# A minibinder across the sheet and helices of a HicB antitoxin

The starting design was a 65-residue minibinder set against a HicB family antitoxin from a Bacteroidales type II toxin-antitoxin system, possibly a single domain of that protein.

Target: MDRASKNVHFEGKWEGANKQVEVKLSLIIFEDSGSQVVYCPALDVYGYGVTEKEALDSFKVCLGEFLKYTLNKGTLHSEMAKMGWTIRKKKFTPPLFSKLLKINEDFSDIFNNHNFKKIDQNINIPILA

Starting design: VSEDDNPLNSPAIPTLIKRPLRRKLPPETLERLSTPEGIDELAGSDDGIVRQAVHILNLARRRAQ

Predicted structure:
Amino acid sequence: MDRASKNVHFEGKWEGANKQVEVKLSLIIFEDSGSQVVYCPALDVYGYGVTEKEALDSFKVCLGEFLKYTLNKGTLHSEMAKMGWTIRKKKFTPPLFSKLLKINEDFSDIFNNHNFKKIDQNINIPILA
Amino acid sequence: VSEDDNPLNSPAIPTLIKRPLRRKLPPETLERLSTPEGIDELAGSDDGIVRQAVHILNLARRRAQ
């Protein structure tokens, strides 16, 4: 099966951004309270729904709102740094899973106590400065 | 009883989403989101964290209807 056909592409122009950086991020998918949940620990964004597709669509909405808002406020890089990213010039380095397990209680709980599926997605992150 | 009627406590919302939802918002905003009228008012908020919360709550409200 073609890997490109299985990747969920988060596309669109980020208004107010001069350019964007494509990064590959891990998403985790798990069941909680009768719903499917999609979570990106590197950005601390959730979505949910009855099905995995619905949960992913919900996640895209929440991801878009997070990125748009933090870009418009000029706080995107500071928020990412709080979540463990390293940002240097043109390079955005997400936190390792091992770091996320130490600093993110919600992710640690999921990783240790729930069955989950991991998928990797290419996500475009806007750059203003 | 009032905690059980709070949309933020809906059983349709995954347990692991409820905690970050509550942590990301100021208390006055959580109070407004505790009613359907407040959720509807905040749907047009300039704050993307608030709009995420409204989205989460509206998914749960649709399932209750």

The binder's helix 1 and the preceding loop lay over the target's strand residues F30, D32, V37, Y46 and Y48, with basic side chains reaching the target's D44, D106 and D109. Helix 4 also met Y48 and ran along the target helix bearing S58, C62, E65 and Y69. All structures and binding changes here were computed from predicted interfaces, not measured. Each variant was made from the running best and compared with it, and replacements always refer to the binder.

## The loop before helix 1 and the flanking helices

I13V shortened a loop residue that only grazed the target's S33 and Y48. It was predicted to be neutral. Valine grazed the same residues, so the missing methyl group had probably contributed little.

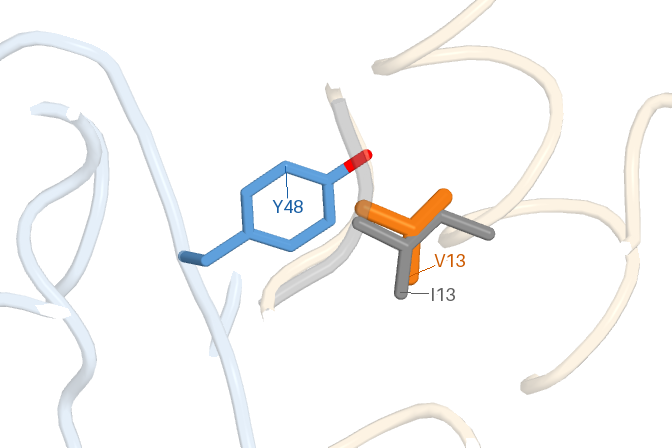
I13V beside the target's Y48, with the old side chain gray, the new one orange and target residues blue. Here and below, any dashes link polar atoms that lie close in one sampled model; only those that persist from model to model count as bonds in the text.

A12V and H55R came together. A12 had brushed the target's S35 and Y48, while H55 hydrogen-bonded to S58 and rested against V61 and C62. The pair was predicted to be strongly deleterious, and the binder could no longer be placed reliably. A long, charged arginine may fit poorly where the compact ring sat, though the valine could also be responsible.

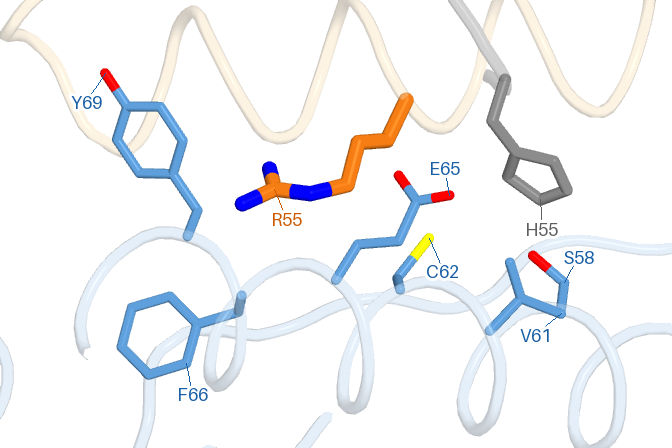
H55R near the target's S58, V61 and C62.

R23K and R63I replaced an arginine salt-bridged to the target's D106 and another lying against V50. The predicted effect was neutral. K23 paired with D44 as well as D106, and I63 still met V50, so the essential chemistry seemed preserved. Nearby, the binder's P14 lost its packing, while its L16 gained contacts with the target's Y46 and Y48.

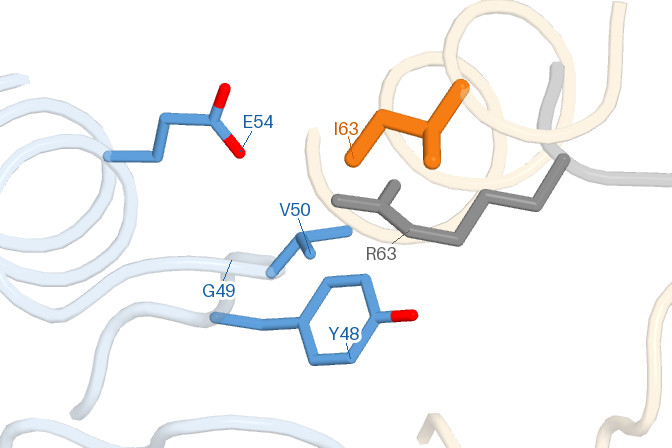
R63I with the target's Y48, V50 and E54.

## The start of helix 1 and the rim at Y69

A12F enlarged the alanine near the target's S35 and Y48. It came with L16P, at a leucine that touched F30, I110 and H114 and made a backbone hydrogen bond to D32. This variant was predicted to be beneficial and became the running best. F12 remained peripheral. P16 lay against the target's F30, D32 and I110, its backbone now bonding to Y46, and the binder's T15 let go of S33. Proline often suits a helix's first turn, but neither replacement can be credited alone.

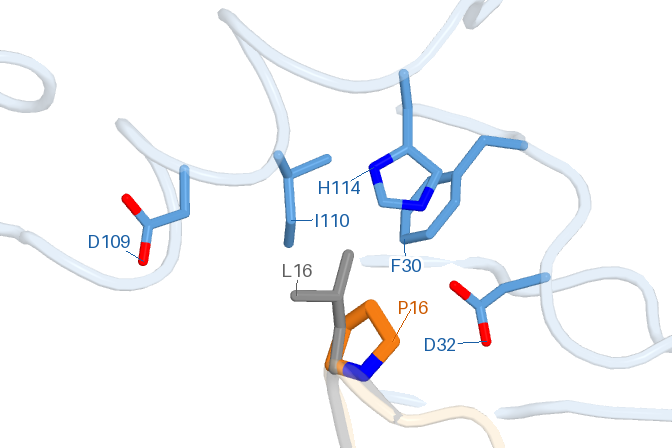
L16P among the target's F30, D32, I110 and H114.

I49T put a polar side chain at a helix 4 position that by now only skimmed the target's Y69. The prediction was neutral. Threonine was just as loosely engaged, suggesting little packing had been at stake. The backbone bond from the binder's P16 to the target's Y46 disappeared at no evident cost.

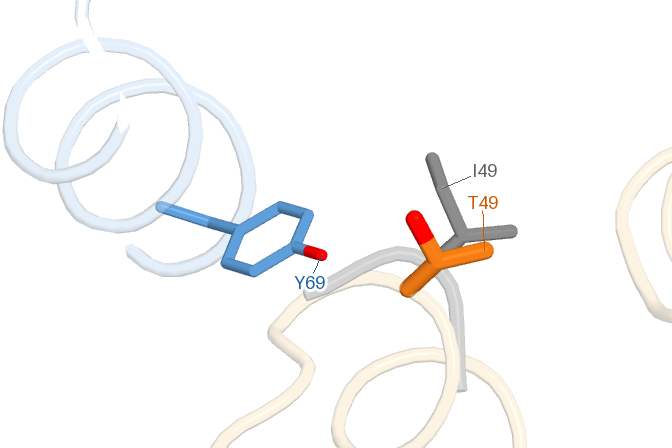
I49T next to the target's Y69.

P16R replaced the proline nestled against the target's F30, D32 and I110, and was predicted to be neutral. Arginine kept that packing, switched its backbone bond from Y46 to D32, and added a salt bridge to D109 and a hydrogen bond to H114. Exposed polar contacts like these may barely repay the cost of displacing water. Evidently proline was not essential.

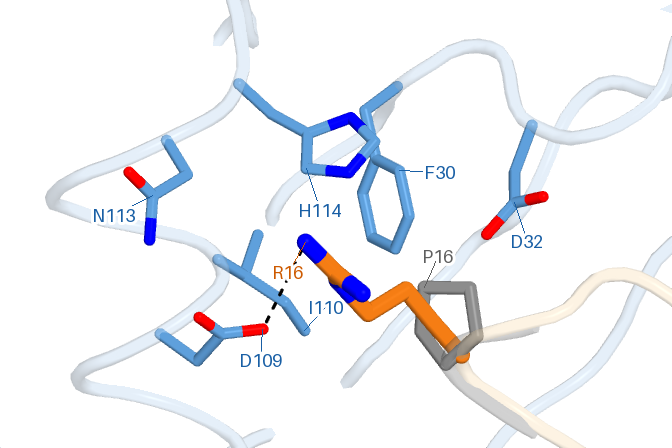
P16R with the target's F30, D32, D109, I110 and H114.

## Helix 4, its approach loop and the acidic patch

F12M changed the ring that brushed the target's S35 and Y48, and A60L enlarged an alanine whose backbone bonded to Y48. Together they were predicted to be strongly deleterious. Those contacts survived, but the binder shifted on the target. Leucine may have needed more room than was available, or the phenylalanine may have mattered more than its light contacts implied.

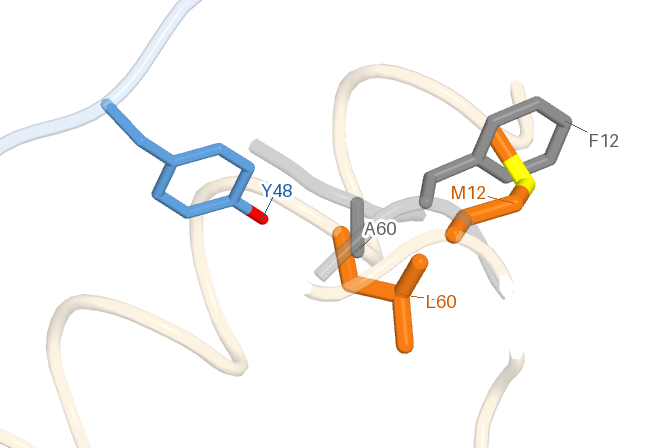
F12M and A60L around the target's Y48.

D47L removed a loop aspartate resting on the target's Y69, while I56L altered a residue that met Y48 with both side chain and backbone. The prediction was strongly deleterious, with no dependable binding arrangement. Leucine's different branching might spoil the fit against Y48. An aspartate just ahead of a helix can also stabilize its start, so either loss could matter.

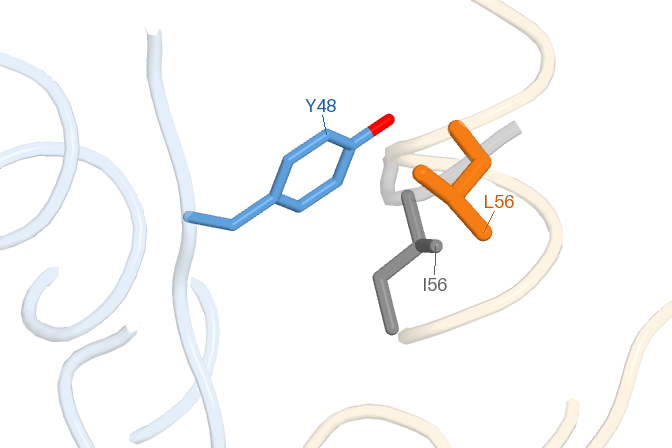
I56L beside the target's Y48, with the variant laid onto the earlier design's pose.

R19E reversed the charge of a residue salt-bridged to the target's D109. It was predicted to be neutral, although glutamate found no lasting partner. That bridge was apparently dispensable, perhaps because the side chain could turn toward solvent.

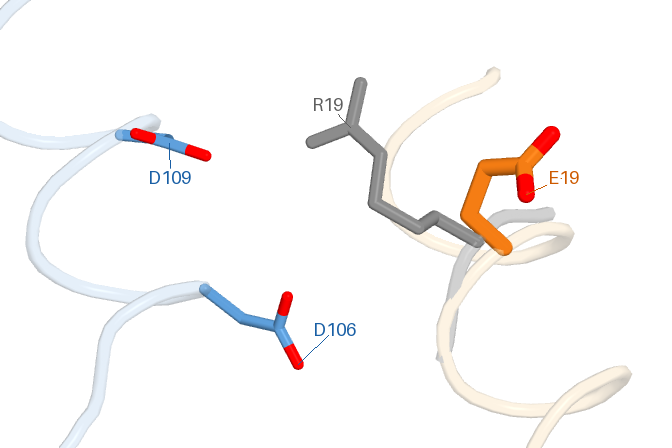
R19E near the target's D106 and D109.

D47K reversed the charge next to the target's Y69, and H55Y replaced the histidine bonded to S58. This combination was predicted to be strongly deleterious. K47 hardly reached Y69, and Y55 stayed against S58, V61 and C62 without the hydrogen bond. The binder's R63 also left the target's V50. New helix 1 contacts with D106 apparently did not compensate for the disturbance around helix 4.

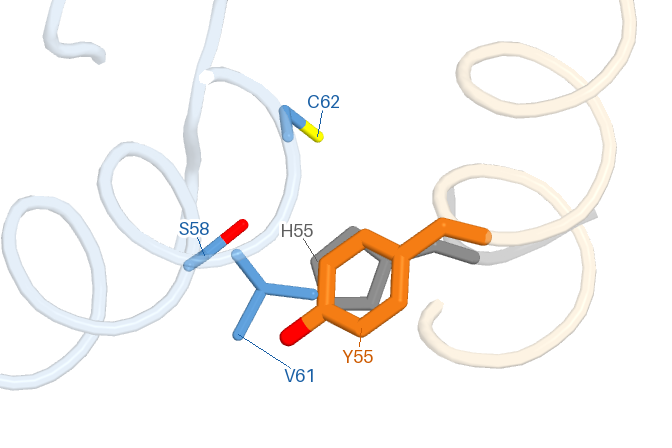
H55Y against the target's S58, V61 and C62.

D47L, again at the contact with the target's Y69, was paired with R63Q, at an arginine that lay on V50 and now hydrogen-bonded to S35. The predicted result was strongly deleterious. L47 still touched Y69, and Q63 kept V50 but lost S35. Since an earlier variant had tolerated isoleucine at 63, losing the aspartate is the likelier cause, though it was not isolated.

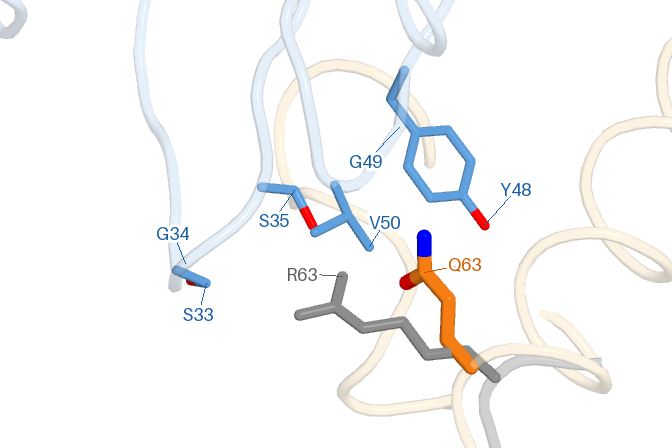
R63Q with the target's S35, Y48 and V50.

R19K modified the bridge to the target's D109, and Q52V replaced a glutamine lying against C62. The variant was predicted to be deleterious. K19 scarcely reached D109, while V52 retained C62. Given the tolerance for R19E, suspicion falls on valine, whose branching near the backbone suits helices poorly.

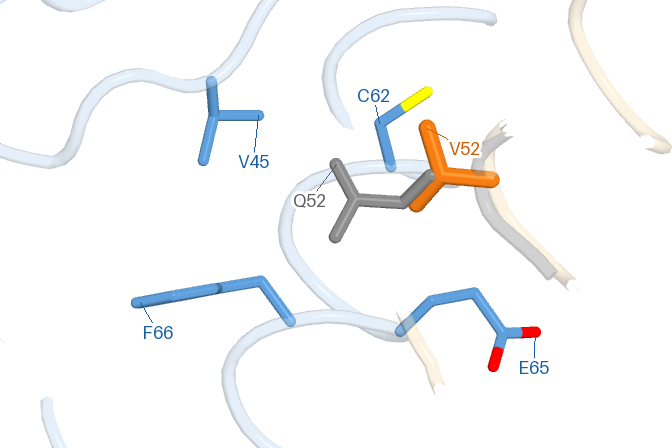
Q52V near the target's C62, E65 and F66.

R23K alone changed the arginine paired with the target's D106. It was predicted to be neutral. Lysine kept the salt bridge, suggesting that either basic side chain would serve.

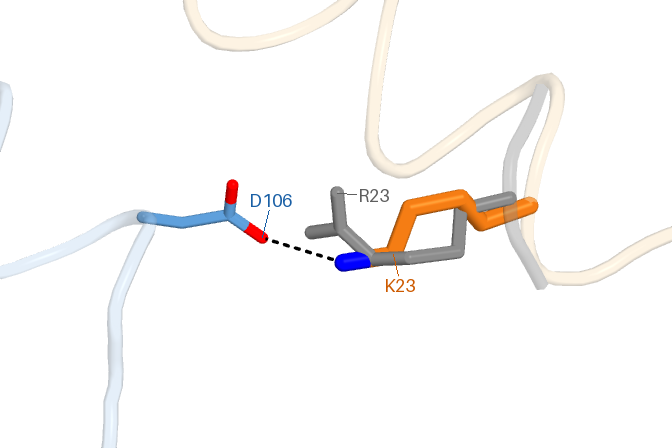
R23K facing the target's D106.

D47S shortened the residue on the target's Y69, and L59M replaced a leucine set against Y48. Jointly they were predicted to be strongly deleterious, leaving the binder's position uncertain. Flexible methionine may support the tyrosine less well, but this was also another unfavorable variant lacking the binder's D47.

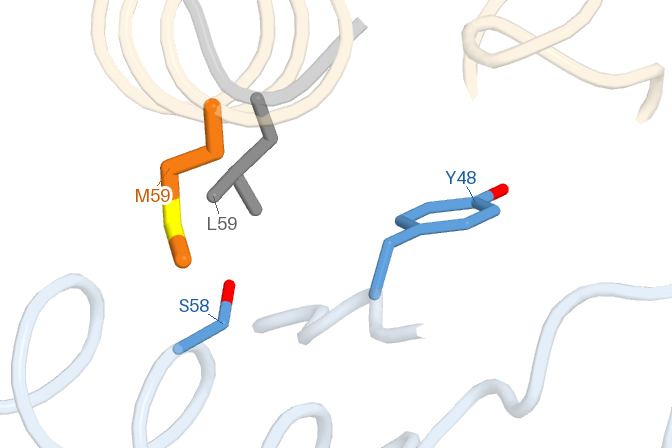
L59M with the target's Y48 and S58.

## The sheet face and the interface edges

P14L replaced a proline seated on the target's D32, V37 and Y48, and P20Y replaced one touching Y46. The pair was predicted to be deleterious. L14 lost Y48 and met S35 instead, while the binder's T15 and P16 lost their hold on D32. Y20 lay against the target's Y46 and hydrogen-bonded to the backbone of D44. That looked useful, so disruption around position 14 was the more plausible cause.

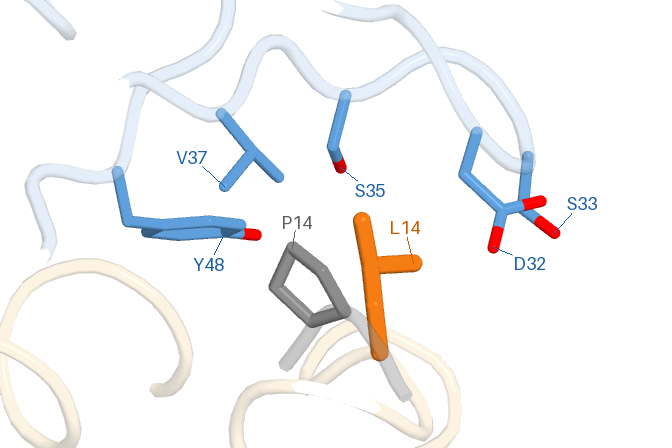
P14L among the target's D32, S35, V37 and Y48.

P14I changed only the proline on the target's D32, V37 and Y48. It was predicted to be strongly deleterious, and no convincing complex emerged. Together with the leucine variant, this suggests that proline's compact ring and restricted backbone shape the loop for the sheet.

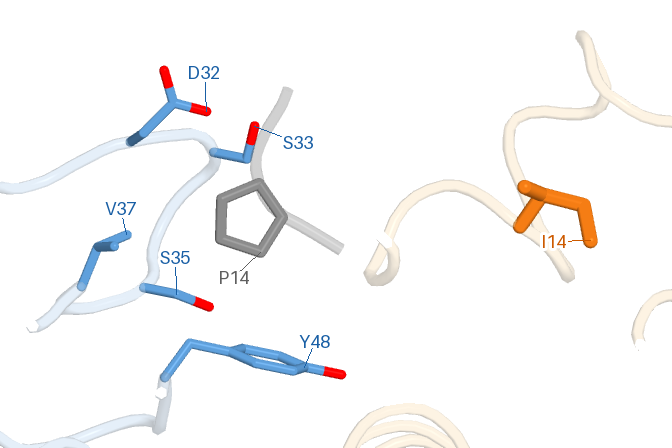
P14I near the target's D32, V37 and Y48, superimposed on the earlier design's pose.

P20W put a large aromatic in place of the proline touching the target's Y46. This replacement was predicted to be beneficial and was carried forward. Tryptophan lay against Y46 and hydrogen-bonded to the backbone of D44. The binder's R23 gained a salt bridge to D44, and its P16 exchanged a backbone bond to Y46 for packing, while its I17 left V37. The indole probably helped by combining a broad surface with a well-placed donor. Tyrosine had made similar contacts, so P14L may have masked a benefit there.

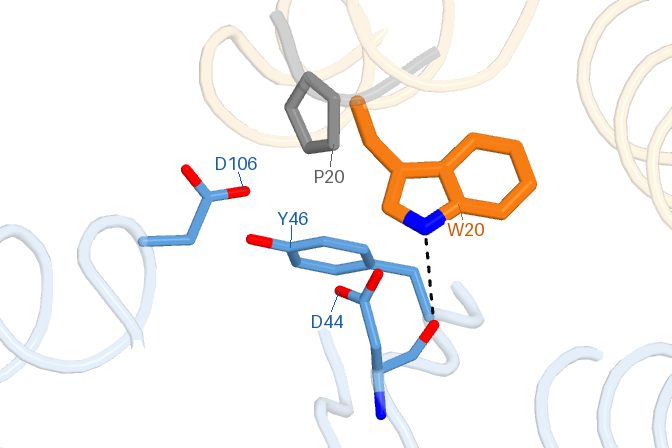
P20W with the target's D44, Y46 and D106.

T15E changed a residue whose backbone bonded to the target's D32. The predicted effect was neutral. The bond persisted, as one might expect of an interaction that did not use the side chain.

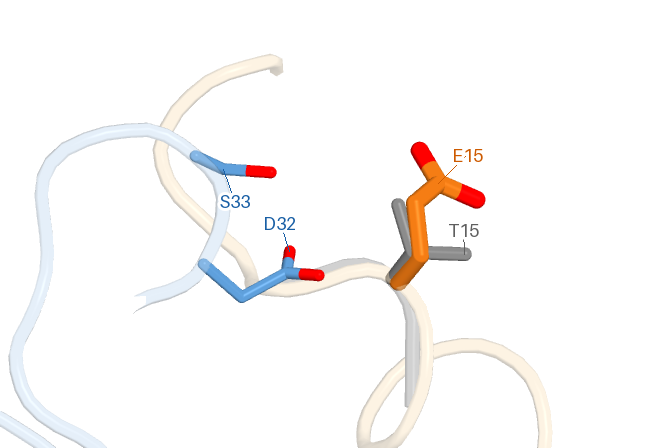
T15E beside the target's D32 and S33.

P7Q and I49P changed residues that had no persistent contact with the target in the running best. They were predicted to be beneficial, and both were kept. Q7 remained unengaged, while P49 settled against the target's Y69, and the binder's D47 went from packing against that tyrosine to hydrogen-bonding with it. Proline may have firmed up the start of helix 4 while offering its ring to Y69, but a contribution from Q7 cannot be excluded.

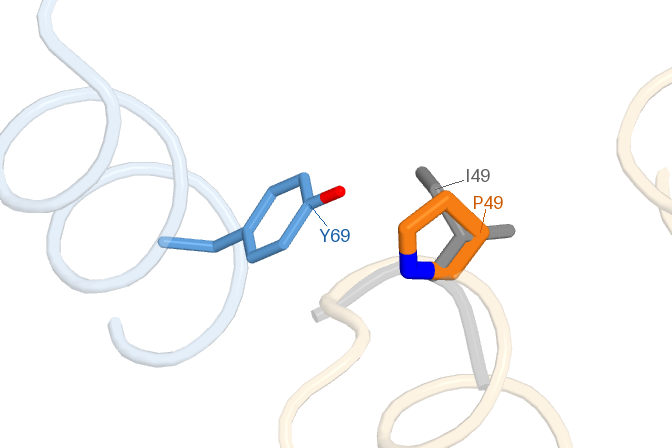
I49P next to the target's Y69.

## What the target wants

The overall best carried P7Q, A12F, L16P, P20W and I49P. It had a confidently modelled interface, and the accumulated replacements were predicted to be strongly beneficial relative to the start.

Final design: VSEDDNQLNSPFIPTPIKRWLRRKLPPETLERLSTPEGIDELAGSDDGPVRQAVHILNLARRRAQ

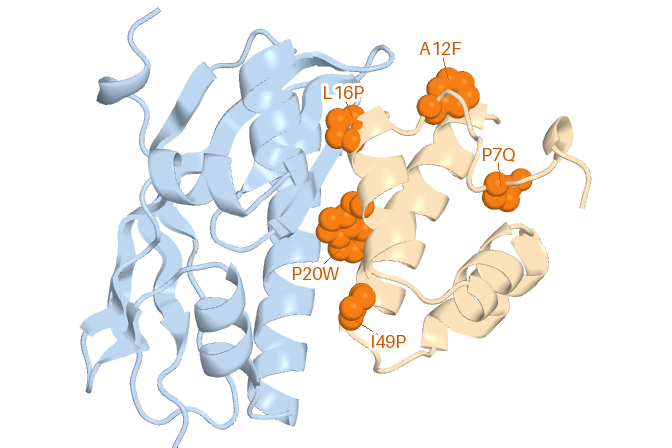
The final complex, with the target pale blue, the binder pale orange and side chains that differ from the start as orange spheres.

The predictions favor a binder that covers the target's exposed tyrosines. At Y46, they favor tryptophan at binder position 20, able to bond to the backbone of D44. Around Y48, they favor proline at 14 and retaining the nonpolar I17, I56, L59 and small A60. At Y69, they favor aspartate at 47 beside proline at 49, while the binder's H55 and Q52 suit the helical surface at S58 and C62. Only the preferences at 14 and 20 rest on single replacements, and I17 was never varied.

The edges appear more forgiving. Either basic residue at 23 serves the target's D106, and binder positions 13, 15, 16 and 19 tolerated substitution, with added salt bridges bringing no predicted gain. The predictions argue against bulky aliphatic residues at 14 and, less decisively, against removing D47, enlarging A60 or reshaping the face of helix 4 at 52, 55, 56 and 59.